Designing a nanobody against a Cro/C1-type helix-turn-helix DNA-binding protein from Frisingicoccus caecimuris

Target sequence (possibly one domain of the protein): MIRGSVSRSADLLQQRCDYLGSLIDGEMRRYHLNNNTLANKSLIASRTLYDKREHPEKFRLDELYRVMDVLGMKMIFVRREGPDE

Starting nanobody, numbered sequentially along the chain: QVQLQESGGGLVQAGGSLRLSCAASGTTVGTRNMGWYRQAPGKEREFVAAILSGGSLIYADSVKGRFTISRDNAKNTVYLQMNSLKPEDTAVYYCAVLPGGKGSALEDIYWGQGTQVTVSS

All structures and binding effects here come from computation, not measurement.

1. With G103->A/A105->T/I109->F in CDR3, the nanobody is far less likely to bind than the starting design, by the model. Originally, A105 sits against target Y31 and V70 and makes backbone hydrogen bonds to K41 and V70, while I109 rests on target N40 and K41. The variant has no reliable pose. Crowding is plausible, but no single edit can be blamed.

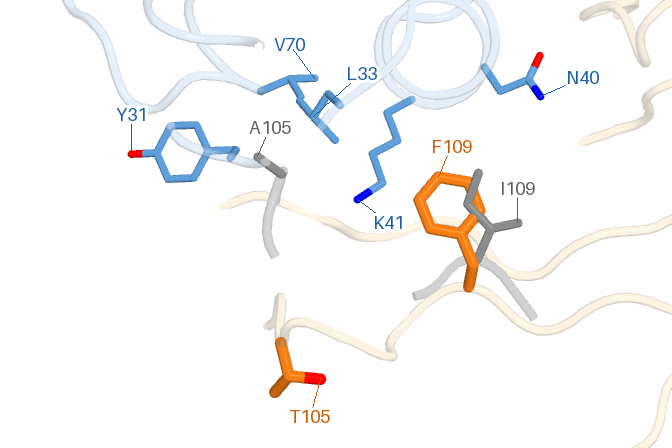
A105->T/I109->F overlaid on the earlier pose near target Y31, N40, K41 and V70, with old side chains gray, new ones orange and target residues blue. In every panel, a dashed line is a polar contact in that particular model; the text counts only contacts that most of the models share.

2. G101->L in CDR3 raises predicted affinity. The glycine has no consistent contact, whereas leucine lies against target L43 and R66 and forms a backbone hydrogen bond with V70. It probably covers a nonpolar patch made by L43 and the arginine's aliphatic stem. This becomes the running best.

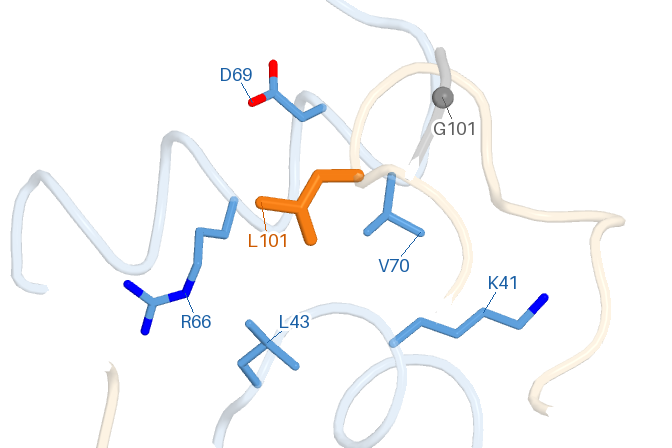
G101->L near target L43, R66 and V70, with the old binder overlaid on the new pose.

3. K102->R/G103->F/L106->F, all in CDR3, is expected to hurt. Arginine only grazes target D69, where lysine packs against it. F103 keeps its backbone bond to D69 and reaches target Y31, L71 and G72, while F106 meets Y31 just as leucine does. Extra contacts do not guarantee a better design.

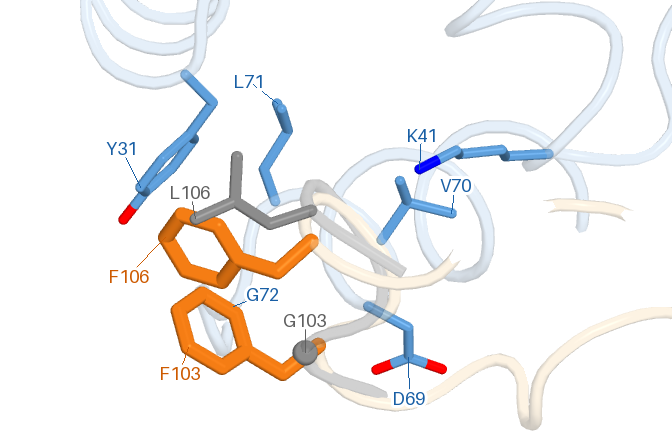
G103->F/L106->F near target Y31, D69, L71 and G72.

4. G100->P leaves predicted affinity about the same. Neither residue holds a contact with the target, and CDR3 apparently tolerates proline's restricted backbone here. The running best stays.

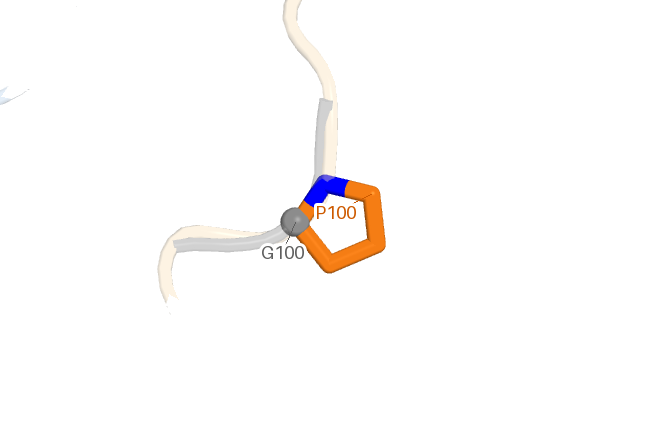
G100->P, with no target residue close enough to draw.

5. After L52->Y in CDR2, predicted affinity falls steeply. The leucine only brushes target L43, yet with tyrosine the model cannot place the binder confidently. That light contact does little to explain the drop, though leucine may help support the neighboring loops.

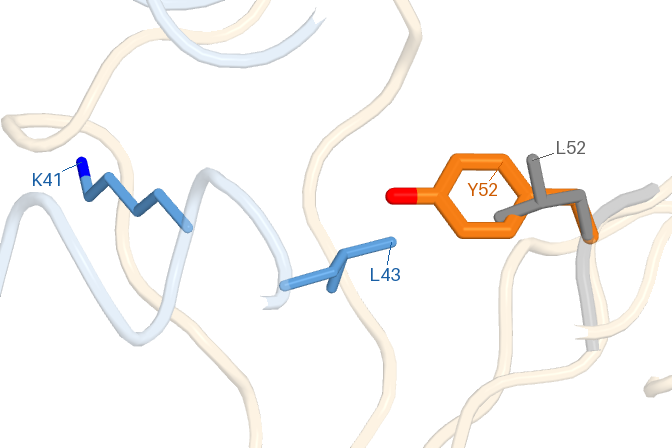
L52->Y overlaid on the earlier pose near target K41 and L43.

6. T28->I in CDR1 gives lower predicted affinity. Neither side chain engages the target consistently, so the contacts offer no explanation.

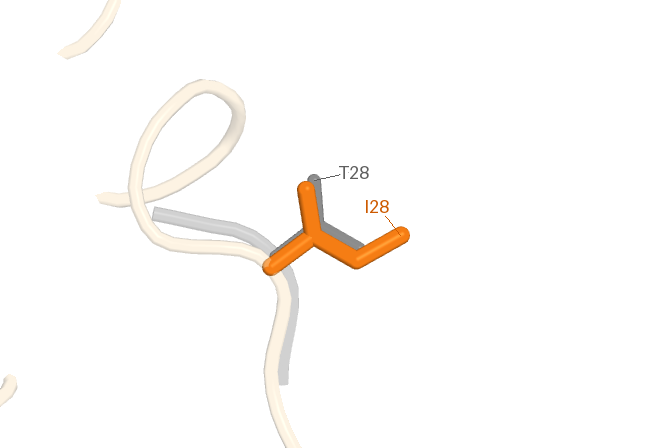
T28->I, with no target residue in drawing range.

7. I58->E/G103->M/I109->M is expected to hurt badly. In CDR2, isoleucine 58 lies on target L43 and R66. Glutamate keeps the L43 contact and forms a salt bridge with R66, but also approaches the like-charged target D62. M103 trades the backbone bond with target D69 for packing on L43, R66 and V70, and M109 scarcely reaches N40 and K41. Binder L98 now meets target L43, but L101 leaves its patch and binder D61 loses its salt bridge to target R60. CDR3 seems to rearrange at a net cost.

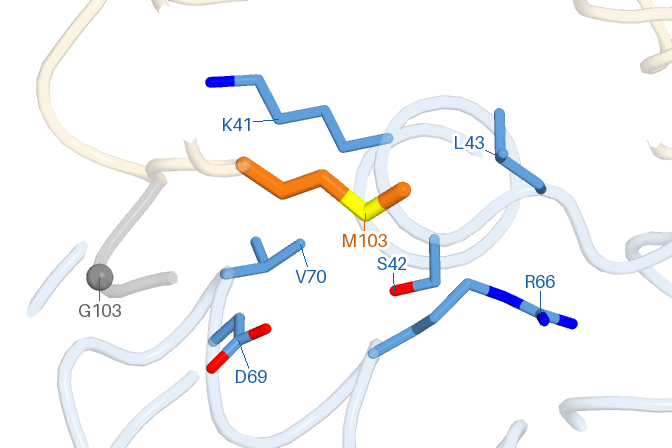
G103->M near target L43, R66, D69 and V70, with the old binder overlaid on the new pose.

8. Predicted affinity is lower with L101->F/K102->R/G103->S. Phenylalanine still covers target L43 and R66 and adds D69, but the backbone bond to V70 disappears. R102 again only grazes target D69, and S103 loses glycine's backbone bond to it. Those lost bonds may matter, although the edits cannot be separated.

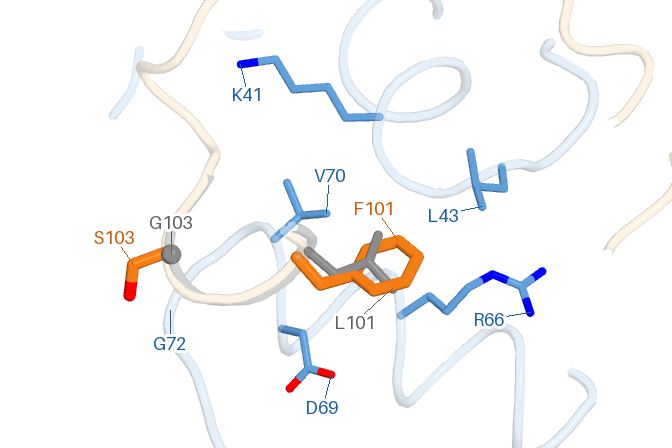
L101->F/G103->S near target L43, R66, D69 and V70.

9. L52->F/L98->A/I109->R makes the nanobody much less likely to bind, by the model, and no dependable pose emerges. Both leucines lightly touch target L43 in the running best. Arginine at 109 would bring positive charge beside target K41, but the change at 52, a position already shown to be sensitive, could equally be responsible.

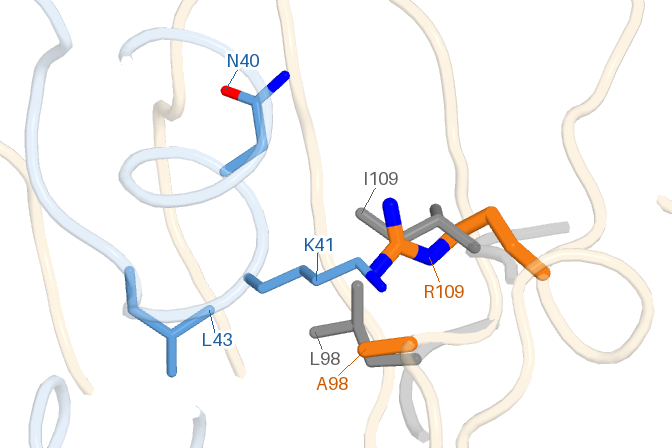
L98->A/I109->R overlaid on the earlier pose near target N40, K41 and L43.

10. For L52->N/G103->A/L106->H, predicted affinity falls sharply. With no trustworthy pose, only the old contacts can be read: L52 skirts target L43, G103 bonds to the D69 backbone, and L106 leans on Y31. Making two leucines polar may weaken packing, and alanine may restrict a turn that glycine allows.

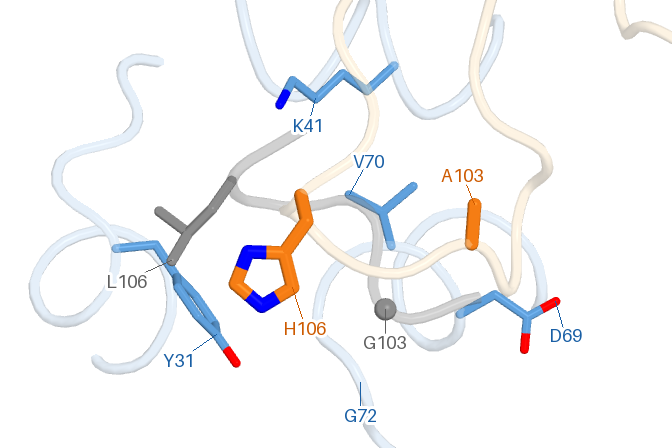
G103->A/L106->H overlaid on the earlier pose near target Y31, D69 and V70.

11. S56->I in CDR2 is expected to make no real difference. Neither residue settles against the target. Binder framework residue R45 gains a backbone hydrogen bond to target N40, without evident benefit, and the edit is not kept.

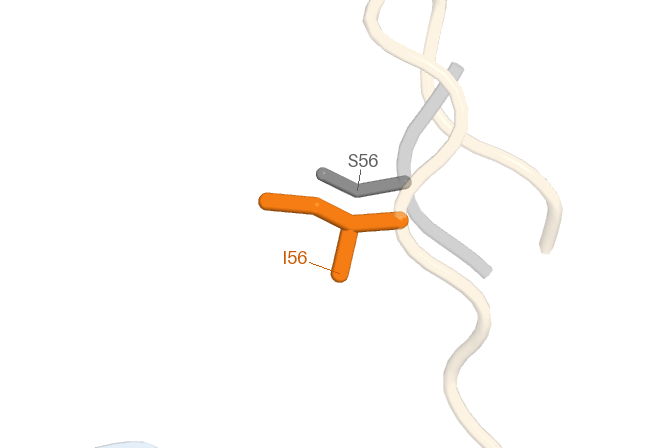
S56->I, with no target residue near enough to show.

12. S104->D in CDR3 lowers predicted affinity. Aspartate keeps the backbone hydrogen bond to target K41, but touches V70 through packing instead of a backbone bond. Binder L101 also comes off target L43 and R66, and binder D61 parts from target R60. A carboxylate beside nonpolar V70 may unsettle the loop, even with a lysine nearby.

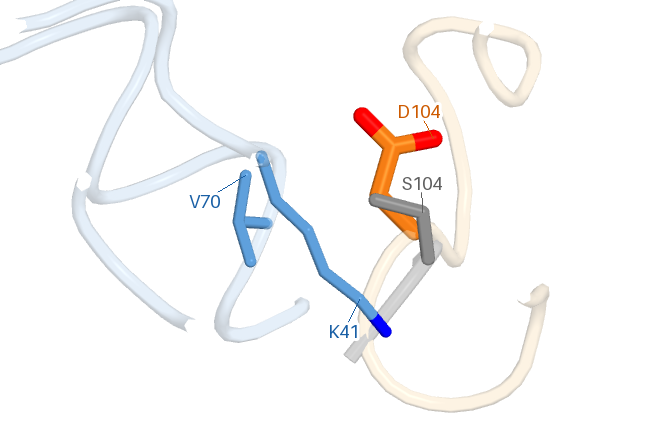
S104->D beside target K41 and V70.

13. With G54->N in CDR2, predicted affinity is essentially unchanged. This position makes no lasting contact with either residue, and the running best stands.

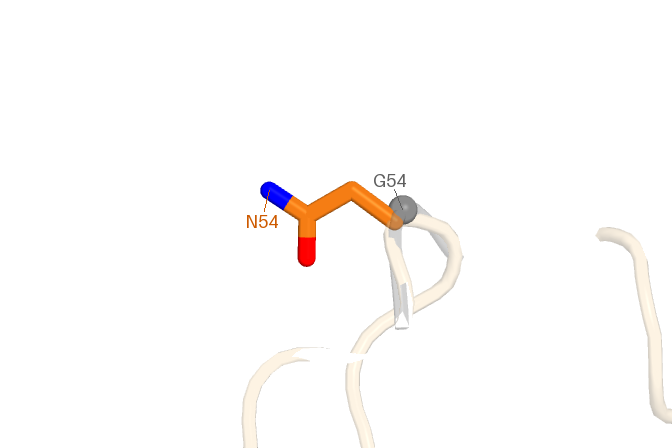
G54->N, with no target residue close enough to appear.

14. L101->S/G103->P/I109->V is expected to do serious harm, and the model finds no convincing pose. Serine gives up the side chain that covers target L43 and R66, proline constrains the backbone that bonds to D69, and valine offers less surface to N40 and K41. Any of these could contribute.

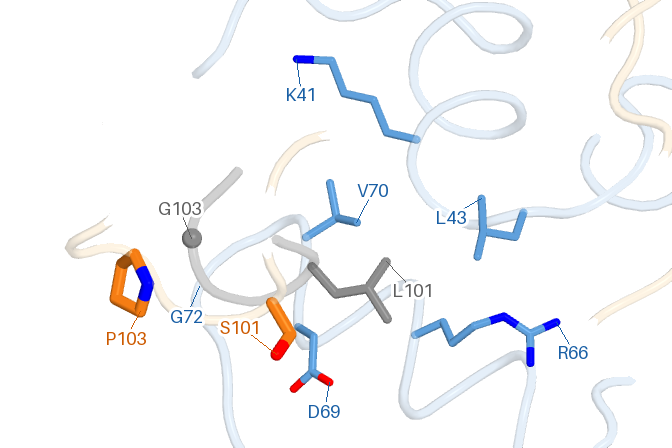
L101->S/G103->P overlaid on the earlier pose near target L43, R66, D69 and V70.

15. Predicted affinity is far lower for I58->L/S104->R/E107->S, whose pose is also uncertain. In the running best, I58 covers target L43 and R66, while S104 and E107 both make backbone hydrogen bonds to target K41. Adding a positive charge and removing a negative one near that lysine may be unfavorable, but the altered shape at 58 cannot be ruled out.

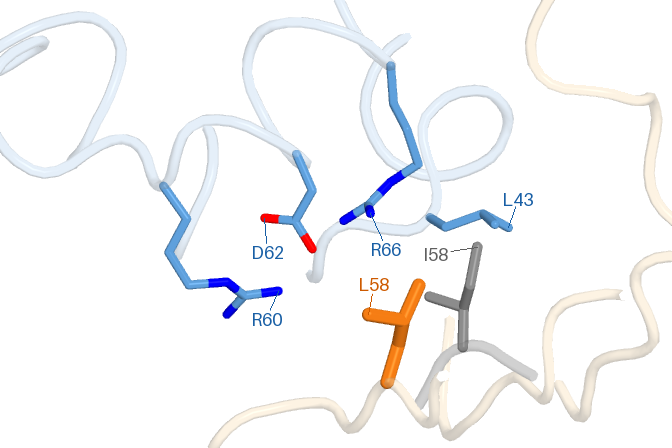
I58->L near target L43, R60, D62 and R66.

16. I109->N makes the nanobody far less likely to bind, by the model. Asparagine loses isoleucine's packing on target N40 and K41, and the contacts of binder K102 with target D69 and binder D61 with target R60 go too. New hydrogen bonds, from framework E44 to target N36 and from R45 and F47 to N40, do not compensate. This single edit suggests that 109 needs a nonpolar side chain against the lysine's stem.

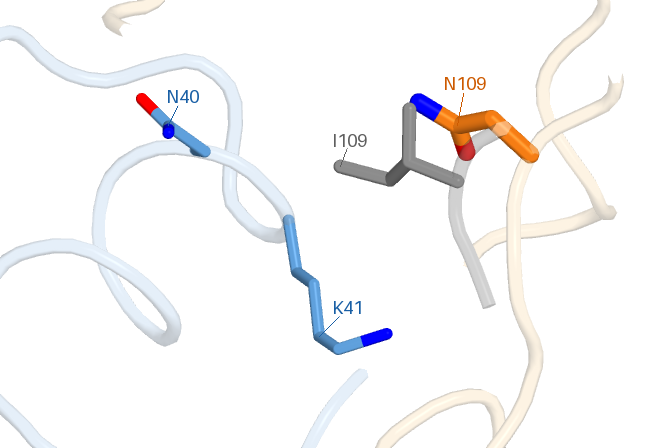
I109->N beside target N40 and K41.

17. With S56->I/G100->P/S104->A, predicted affinity rises. I56 and P100 still make no sustained contact, and binder R45 again gains its backbone bond to target N40. Alanine keeps the backbone bond to target K41 and packs against V70 in place of serine's backbone bond. Aspartate makes the same exchange, so being small and uncharged may be what counts. The other two edits are neutral individually, which points toward S104->A, but it is never tested alone and the three may cooperate. All are kept.

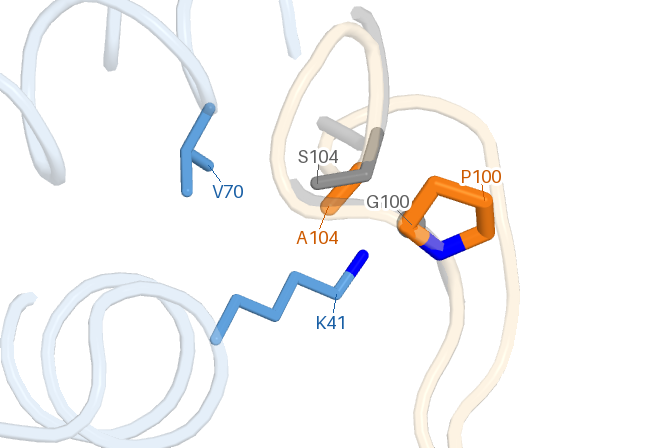
G100->P/S104->A with target K41 and V70.

Design 17 is the best overall. It carries S56->I/G100->P/G101->L/S104->A, has a confidently modelled interface, and its predicted affinity is far higher than at the start.

Final sequence: QVQLQESGGGLVQAGGSLRLSCAASGTTVGTRNMGWYRQAPGKEREFVAAILSGGILIYADSVKGRFTISRDNAKNTVYLQMNSLKPEDTAVYYCAVLPPLKGAALEDIYWGQGTQVTVSS

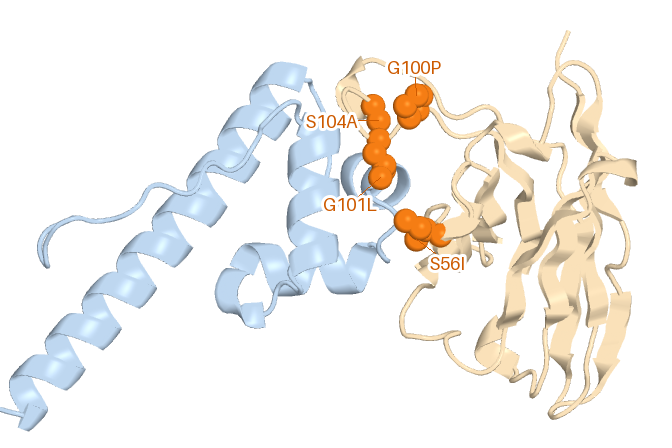
The final complex, with the target pale blue, the binder pale orange and side chains that differ from the start as orange spheres.

For this target, the predictions favor nonpolar cover over L43 and the stem of R66, supplied by binder I58 and L101, with F47 and A50 also on L43. Leucine at 101 is the only single edit expected to help. Target N40 and K41 suit isoleucine at binder 109, alongside framework Y37 and R45 at N40. Binder D61 pairs with target R60.

Binder residues 103 to 107 hold target K41, D69 and V70 largely through backbone hydrogen bonds, while A105 and L106 cover target Y31. The favored pattern is glycine at 103, alanines at 104 and 105, leucine at 106 and glutamate at 107. Every design that replaces G103 fares worse, though always with other edits present.

The predictions argue against aspartate at binder 104, asparagine at 109, tyrosine at 52 and isoleucine at 28. It is safest to keep L52 despite its light contact, and to distrust a new salt bridge or hydrogen bond that comes at the expense of existing packing.